Scientist: The binder covers a patch of tryptophans and other nonpolar side chains, bordered by a helix and charged loops, on a protein with an Activator of Hsp90 ATPase homologue 1/2-like C-terminal domain.

The target sequence is: MSLGFSVSGRIGKPVAEVFDAVVNPKKLSGYFTTIGGASAPLVAGSAVVWWGKVPVEADEVVKDSRIVLRWDATDADGNPAYKTRIEMNFEPLDDGGTFVTIAESGWQEGAVGLKKSYLNCEGWSQMLACMKAYVEYGINLRDGYYRSEMKGEPASENNI

The starting 63-residue minibinder is: DDDDDDAELVRELREALEGDDDPEVREAVRDLREYERQPGEYNFLLARKIIDKAKALVRRRRR

Here is the predicted structure of the unmutated complex.
């Protein structure tokens, strides 16, 4: 059994809208790939580039239902060392909403893999929250969300 | 405080790599600078990718 985690939440929109917000690079860039974009729609058997630099392999893309991706995971030194599997499931709910589950598994056993799994769990959790805000309300919640410059003194605005 | 730790690490990595003419290192330095300039604009998953790349480059130079 490999290490893995799962995060989930309800998005109050039909499954087709929620699913499209992930596979459609224009929409995905409204809340997730906001820097550098996404190079192409997610299509089964293809590869895309997120943020202009991160390759992602799309193993499965089942319309309005499931997405399975793979991408690099790193060792303690930051070198790519293996791949993890990302599975997203989209379940239509009786109330007209969608229950979304995002899981990532295949983490290296031991302290390094466990620590990195916790960090990615945080990241996917935050992505899910941003997805909900975008799909339900059209808001880019990640703007200033994570490491806001509000915590430190800004550089002079004249030096942009 | 996690925010303070990340900012210090990013600065240290950039300073360790700055001045290297290797195109791969220069790209990593540019990514670190942009992250430092606007950390709230970066997805946490992307930030980790950038930081991990920089760590690998520093380790490679130290052997």
């Amino acid at each position: 059994m490999s290490l893995g985690f799962s995060v989930s939440g309800r998005i109050g929109k039909p499954v087709a809208e929620v699913f499209d917000a992930v596979v459609n690079p224009k929409k995905l860039s409204g809340y997730f790939t906001t820097i550098g974009g996404a190079s192409a729609p997610l299509v089964a058997g293809s590869a895309v580039v997120w943020w202009g630099k991160v390759p992602v392999e799309a193993d499965e893309v089942v319309k309005d239902s499931r997405i399975v991706l793979r991408w690099d995971a790193t060792d303690a030194d930051g070198n790519p060392a293996y791949k993890t599997r990302i599975e997203m499931n989209f379940e239509p709910l009786d109330d007209g909403g969608t229950f979304v589950t995002i899981a990532e598994s295949g983490w290296q056993e031991g302290a390094v893999g466990l620590k990195k799994s916790y960090l990615n769990c945080e990241g996917w959790s935050q992505m899910l929250a941003c997805m909900k805000a975008y799909v339900e309300y059209g808001i880019n919640l990640r703007d200033g969300y994570y490491r806001s410059e509000m915590k430190g003194e800004p550089a002079s605005e004249n030096n942009i | 405080d996690d925010d303070d730790d990340d900012a210090e690490l990013v600065r240290e990595l950039r300073e360790a790599l700055e001045g290297d003419d290797d195109p791969e290192v220069r790209e990593a330095v540019r990514d670190l600078r942009e992250y430092e300039r606007q950390p709230g604009e970066y997805n946490f998953l992307l930030a980790r990718k950038i930081i991990d790349k920089a760590k690998a480059l520093v380790r490679r130079r130290r052997r």

How do they meet?

Colleague: Mainly through the binder's third helix and the loop before it. All the structures and binding effects here are computed, and none is measured.

Scientist: The first trial puts arginine in place of the binder's Ala7 and tyrosine in place of Lys49. What happens?

Colleague: Predicted affinity rises, and both edits enter the baseline, our best design so far. Lys49 lay against target Val54 and Trp71 and hydrogen-bonded to the Asp72 backbone. Tyrosine rests on target Lys53 and Val54, bonding to the Lys53 backbone. Arg7 makes no lasting contact, so the ring is the likelier contributor, though the pairing leaves that open.

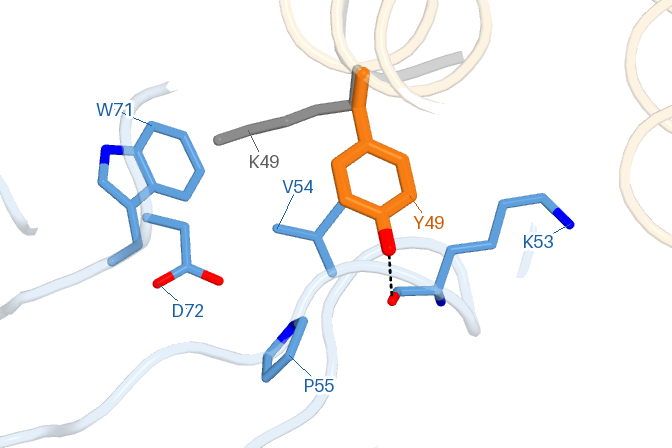
Tyrosine in place of Lys49 near target Lys53, Val54 and Trp71, with the old side chain gray, the new one orange and target residues blue. Dashes in these pictures mark polar contacts in a single prediction; only those that persist from model to model count as bonds in the text.

Scientist: What about lysine in place of Leu46, with serine in place of Arg48?

Colleague: Predicted affinity falls sharply, and the binder sits differently. Leu46 covered target Ile35 and Trp51, whereas lysine lies on Tyr146. Position 48 leaves target Leu119 for hydrogen bonds to Trp51 and Arg142. A charge may suit leucine's greasy site poorly.

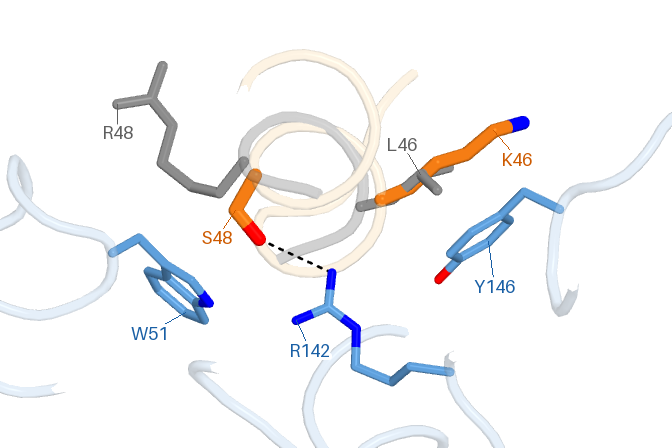
Lysine in place of Leu46 and serine in place of Arg48 near target Trp51, Arg142 and Tyr146, with the old binder overlaid on the new pose.

Scientist: And glutamate in place of Arg7, with alanine in place of Arg59?

Colleague: The pair is predicted to be harmless, but no gain, so the baseline stays. Neither residue at position 7 holds on to the target. Alanine still touches target Asp77 without arginine's salt bridge, suggesting that bridge is dispensable.

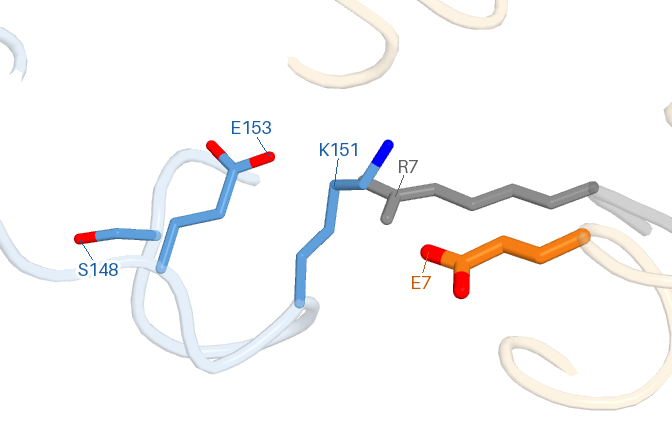
Glutamate in place of Arg7, with target Ser148, Lys151 and Glu153.

Scientist: Next comes isoleucine in place of both Val25, in the second helix, and Phe44, in the third.

Colleague: This is predicted to be helpful, and both edits carry forward. Phe44 touched target Leu119, Glu122, Gly123 and Tyr146, while isoleucine keeps only Glu122. Position 25 stays off the interface, so the contacts don't explain the gain.

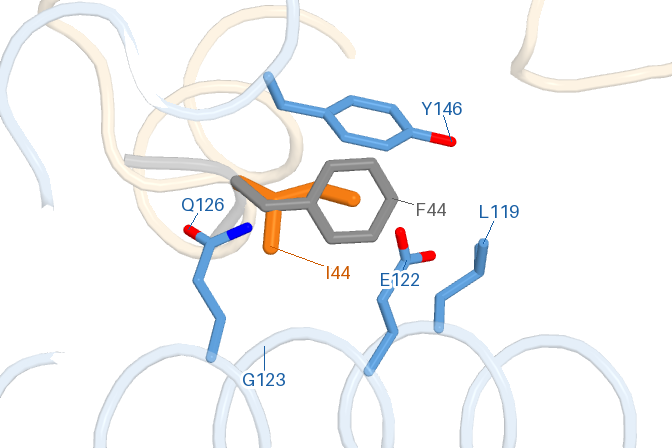
Isoleucine in place of Phe44, with target Leu119, Glu122, Gly123 and Tyr146.

Scientist: How does glutamine in place of Asp31 fare, alongside serine in place of Leu45?

Colleague: It is predicted to be very harmful, and no reliable pose emerges. In the baseline, Asp31 forms a salt bridge with target Lys53, and Leu45 fills a pocket of target Phe32, Trp51, Trp71, Asn120, Gly123 and Trp124. Losing the charge, the nonpolar filling or both could be responsible.

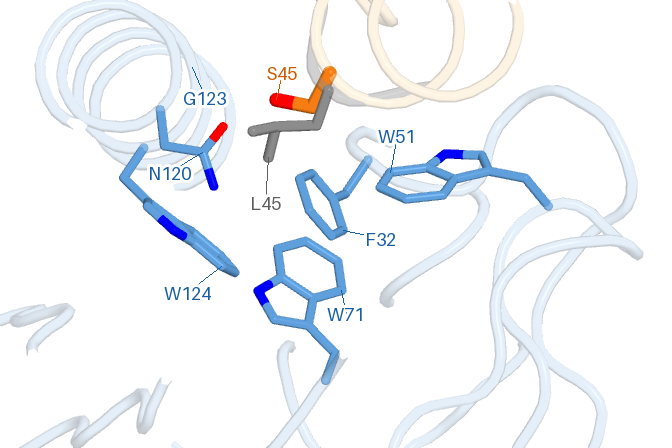
Serine in place of Leu45, overlaid on the earlier pose, among target Phe32, Trp51, Trp71 and Trp124.

Scientist: Suppose we have glutamine in place of Tyr42 and tyrosine in place of Leu45?

Colleague: Predicted affinity falls a long way. Loop position 42 gives up target Ile35 for Tyr146 and a backbone hydrogen bond to Arg142. Tyr45 keeps target Trp51, Trp71 and Asn120 but misses the rest of the pocket. Its hydroxyl may be hard to bury, though either edit could be costly.

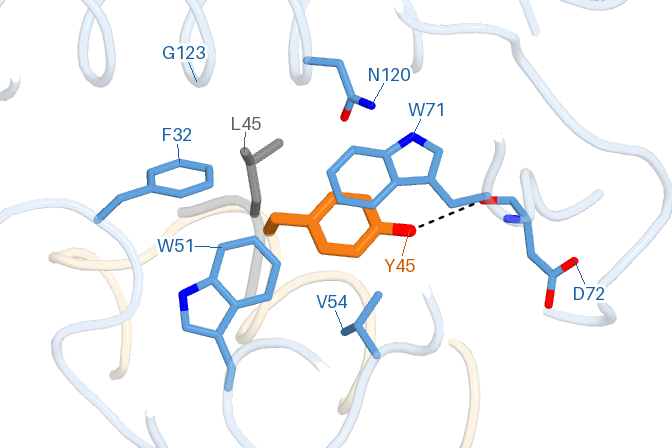
Tyrosine in place of Leu45, with target Phe32, Trp51, Trp71 and Asn120.

Scientist: What of arginine in place of Glu41 and tyrosine in place of Lys55?

Colleague: Predicted affinity holds steady, and the baseline is unchanged. Arg41 keeps the backbone hydrogen bond to target Arg142, losing both the salt bridge to it and a like-charge encounter with Asp143, which may cancel out. Tyr55 leans on target Asp77, which lysine only grazed, while binder Arg59 loses its packing there.

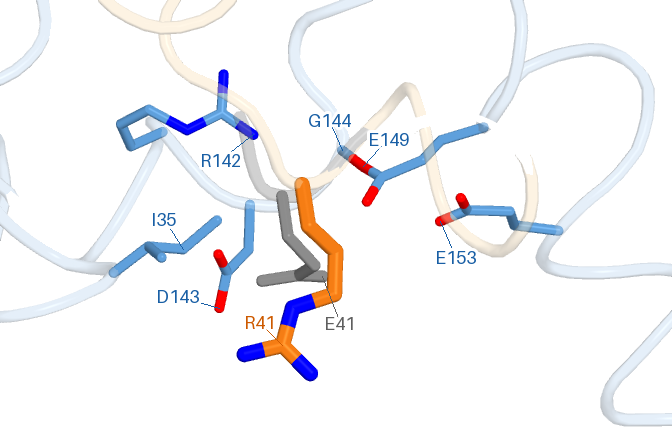
Arginine in place of Glu41, with target Arg142 and Asp143.

Scientist: Then threonine in place of Pro39, with serine in place of Asp52?

Colleague: These are predicted to be severely harmful, leaving the binder's placement uncertain. Asp52 hydrogen-bonded to target Thr74, touched Gly78 and paired with Lys116, and serine is shorter and uncharged. Pro39 had no stable contact but may stiffen the loop, so I can't separate the two.

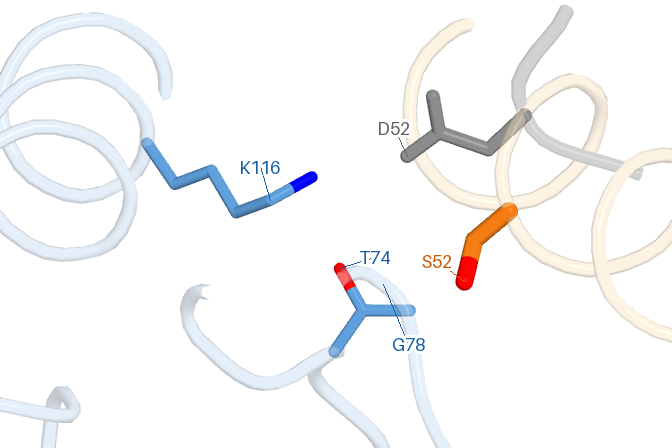
Serine in place of Asp52, with target Thr74, Gly78 and Lys116.

Scientist: How about proline in place of Leu45 and alanine in place of Arg59?

Colleague: Predicted affinity falls steeply. Proline reaches only target Trp51 and Trp71 within the pocket, and Ala59 loses hold of Asp77. Since that alanine was tolerated earlier, proline is the likelier cause: it fills less space and can distort a helix.

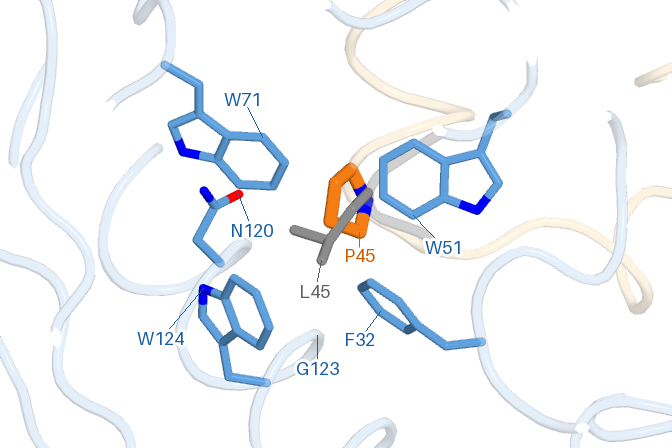
Proline in place of Leu45, among target Phe32, Trp51, Trp71 and Trp124.

Scientist: And leucine in place of Arg30, with isoleucine in place of Leu45?

Colleague: That is predicted to be harmless, without displacing the baseline. The pose shifts, and isoleucine keeps all of leucine's pocket partners except target Phe32. Position 30 stays clear of the target. Similar nonpolar bulk seems enough to maintain the fit.

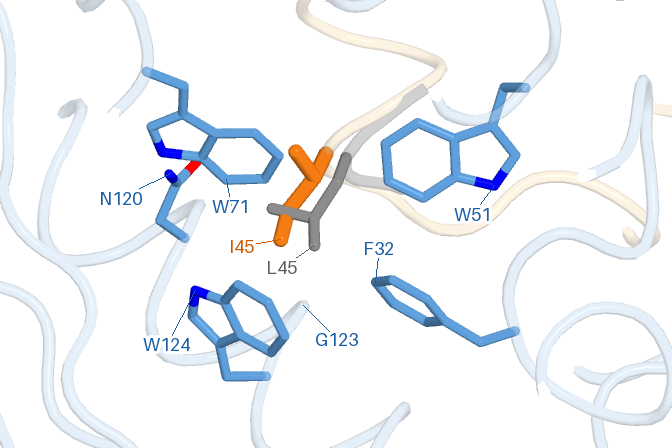
Isoleucine in place of Leu45, among target Phe32, Trp51, Trp71 and Trp124.

Scientist: What follows from leucine in place of Pro39 and glutamate in place of Tyr42?

Colleague: Predicted affinity falls. In a shifted pose, Leu39 finds target Ser148 and Glu149. Glu42 abandons target Ile35, lying on Tyr146 with backbone hydrogen bonds to Gln126 and Arg142. The new contacts apparently don't repay the loss of tyrosine's packing or proline's rigidity.

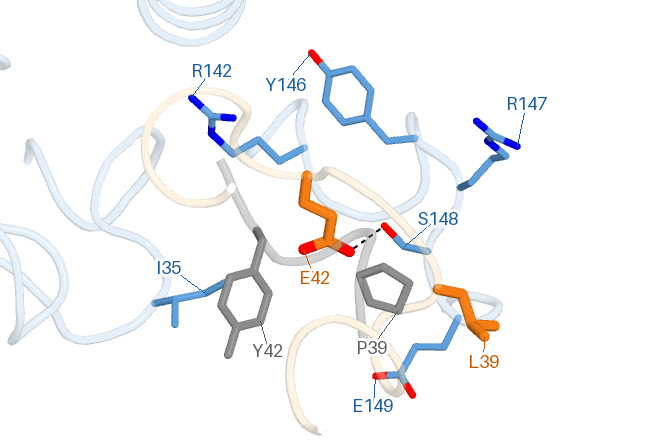
Leucine in place of Pro39 and glutamate in place of Tyr42, with target Ile35, Arg142, Tyr146, Ser148 and Glu149.

Scientist: Now glutamate in place of Asp31, and phenylalanine in place of the binder's own Lys53?

Colleague: The combination is predicted to be highly harmful, with no trustworthy pose. Asp31 paired with the target's Lys53, while the binder's Lys53 merely brushed target Gly78. Glutamate keeps the charge but reaches farther, which might matter, though the contacts can't settle it.

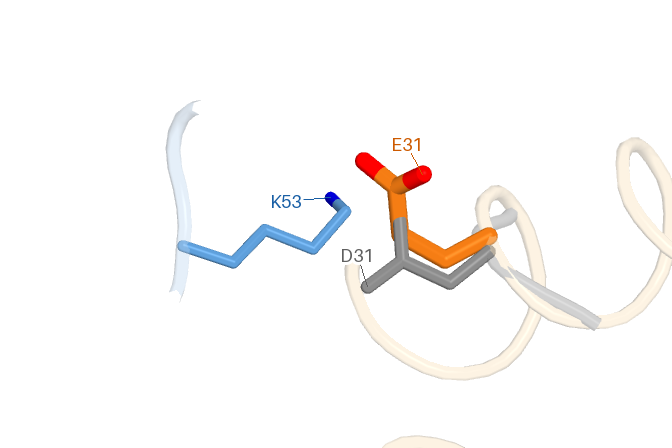
Glutamate in place of Asp31, overlaid on the earlier pose, beside target Lys53.

Scientist: What about phenylalanine in place of both Asn43 and Ile50?

Colleague: Predicted affinity falls heavily. Asn43 touched only target Trp51, and the ring adds Phe32, Gly123, Gln126, Met127 and Arg142. Position 50 stays on target Lys53. Binder Leu45, however, loses target Trp124, so the new bulk may crowd it out of its seat.

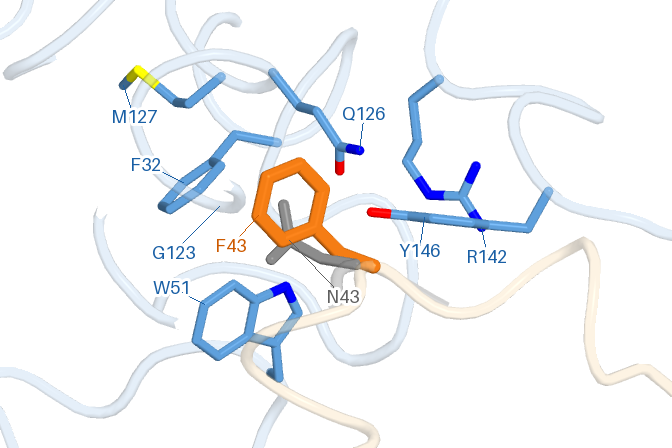
Phenylalanine in place of Asn43, with target Phe32, Trp51, Gln126, Met127 and Arg142.

Scientist: And glutamine in place of Ile44, with serine in place of Leu45?

Colleague: Again predicted affinity falls far. Gln44 hydrogen-bonds to target Glu122, which isoleucine only touched, and reaches Leu119. Ser45 trades all its pocket packing for a hydrogen bond to target Asn120. Both trials with this serine fare badly, consistent with a pocket that needs nonpolar filling.

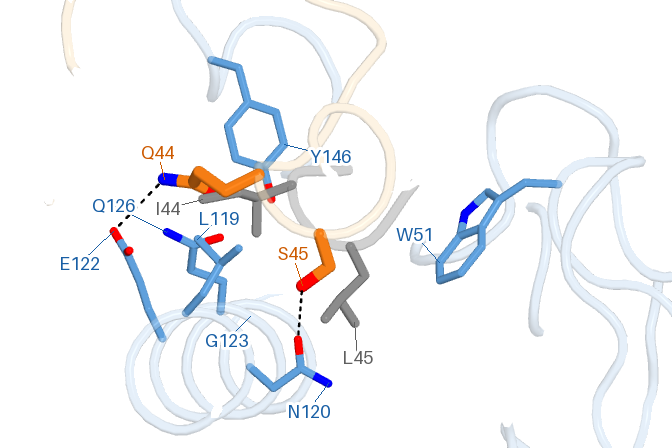
Glutamine in place of Ile44 and serine in place of Leu45, with target Trp51, Leu119, Asn120 and Glu122.

Scientist: How does glutamate in place of Asp31 do with methionine in place of Leu46?

Colleague: It is predicted to be strongly harmful. Yet Glu31 keeps the salt bridge to target Lys53, and Met46 still covers Ile35 and Trp51, so the contacts offer no explanation. Glu31 appears in two large losses, which makes it suspect without clearing methionine.

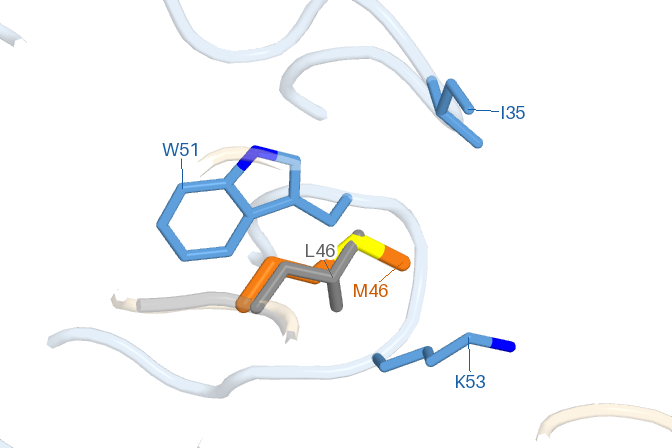
Methionine in place of Leu46, with target Ile35, Trp51 and Lys53.

Scientist: What about phenylalanine in place of Leu45 and lysine in place of Arg61?

Colleague: Predicted affinity rises, and both edits join the baseline. Phe45 keeps all of leucine's pocket partners, and binder Glu27 gains a salt bridge to target Lys53. Position 61 remains off the interface. Plausibly the ring fills the aromatic pocket better, with no hydroxyl to bury, though this edit is never tried alone.

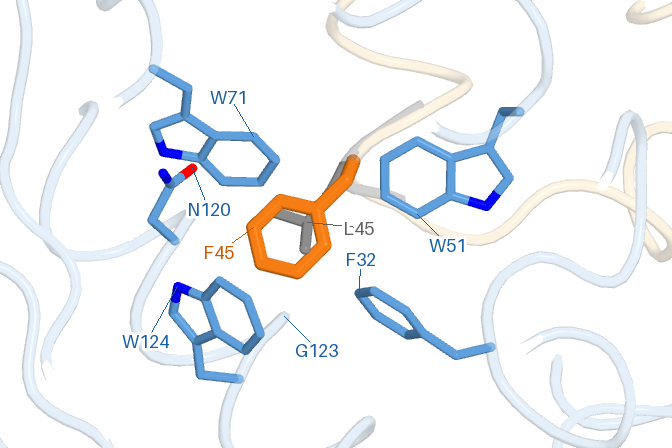
Phenylalanine in place of Leu45, among target Phe32, Trp51, Trp71 and Trp124.

Scientist: Which design comes out best overall?

Colleague: That one, carrying Arg7, Ile25, Ile44, Phe45, Tyr49 and Lys61. Its interface is confidently modelled, and its predicted affinity is far above the start's.

Its sequence is: DDDDDDRELVRELREALEGDDDPEIREAVRDLREYERQPGEYNIFLARYIIDKAKALVRRKRR

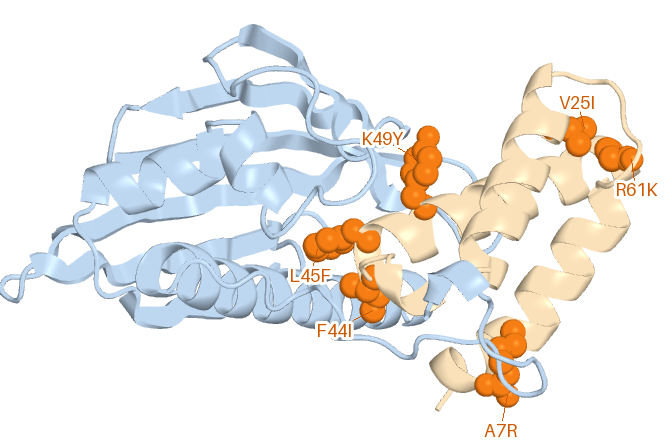
The final complex, with the target pale blue, the binder pale orange and side chains that differ from the start as orange spheres.

Scientist: So what does this target want from a binder?

Colleague: The predictions favor a bulky nonpolar side chain at binder position 45, especially phenylalanine, in the tryptophan-lined pocket. Around it they favor Leu46 on target Ile35 and Trp51, Tyr42 on Ile35, and Tyr49 on Lys53 and Val54. At the edges they favor Asp31 facing target Lys53 and Asp52 facing Thr74 and Lys116. Binder positions 7, 41, 55 and 59 look tolerant.

The edits all come in pairs, so each warning is an inference. Still, the predictions argue against serine, proline or tyrosine at 45, lysine or methionine at 46, large rings at 43 and 50 together, and replacing Pro39, Tyr42 or either of those aspartates.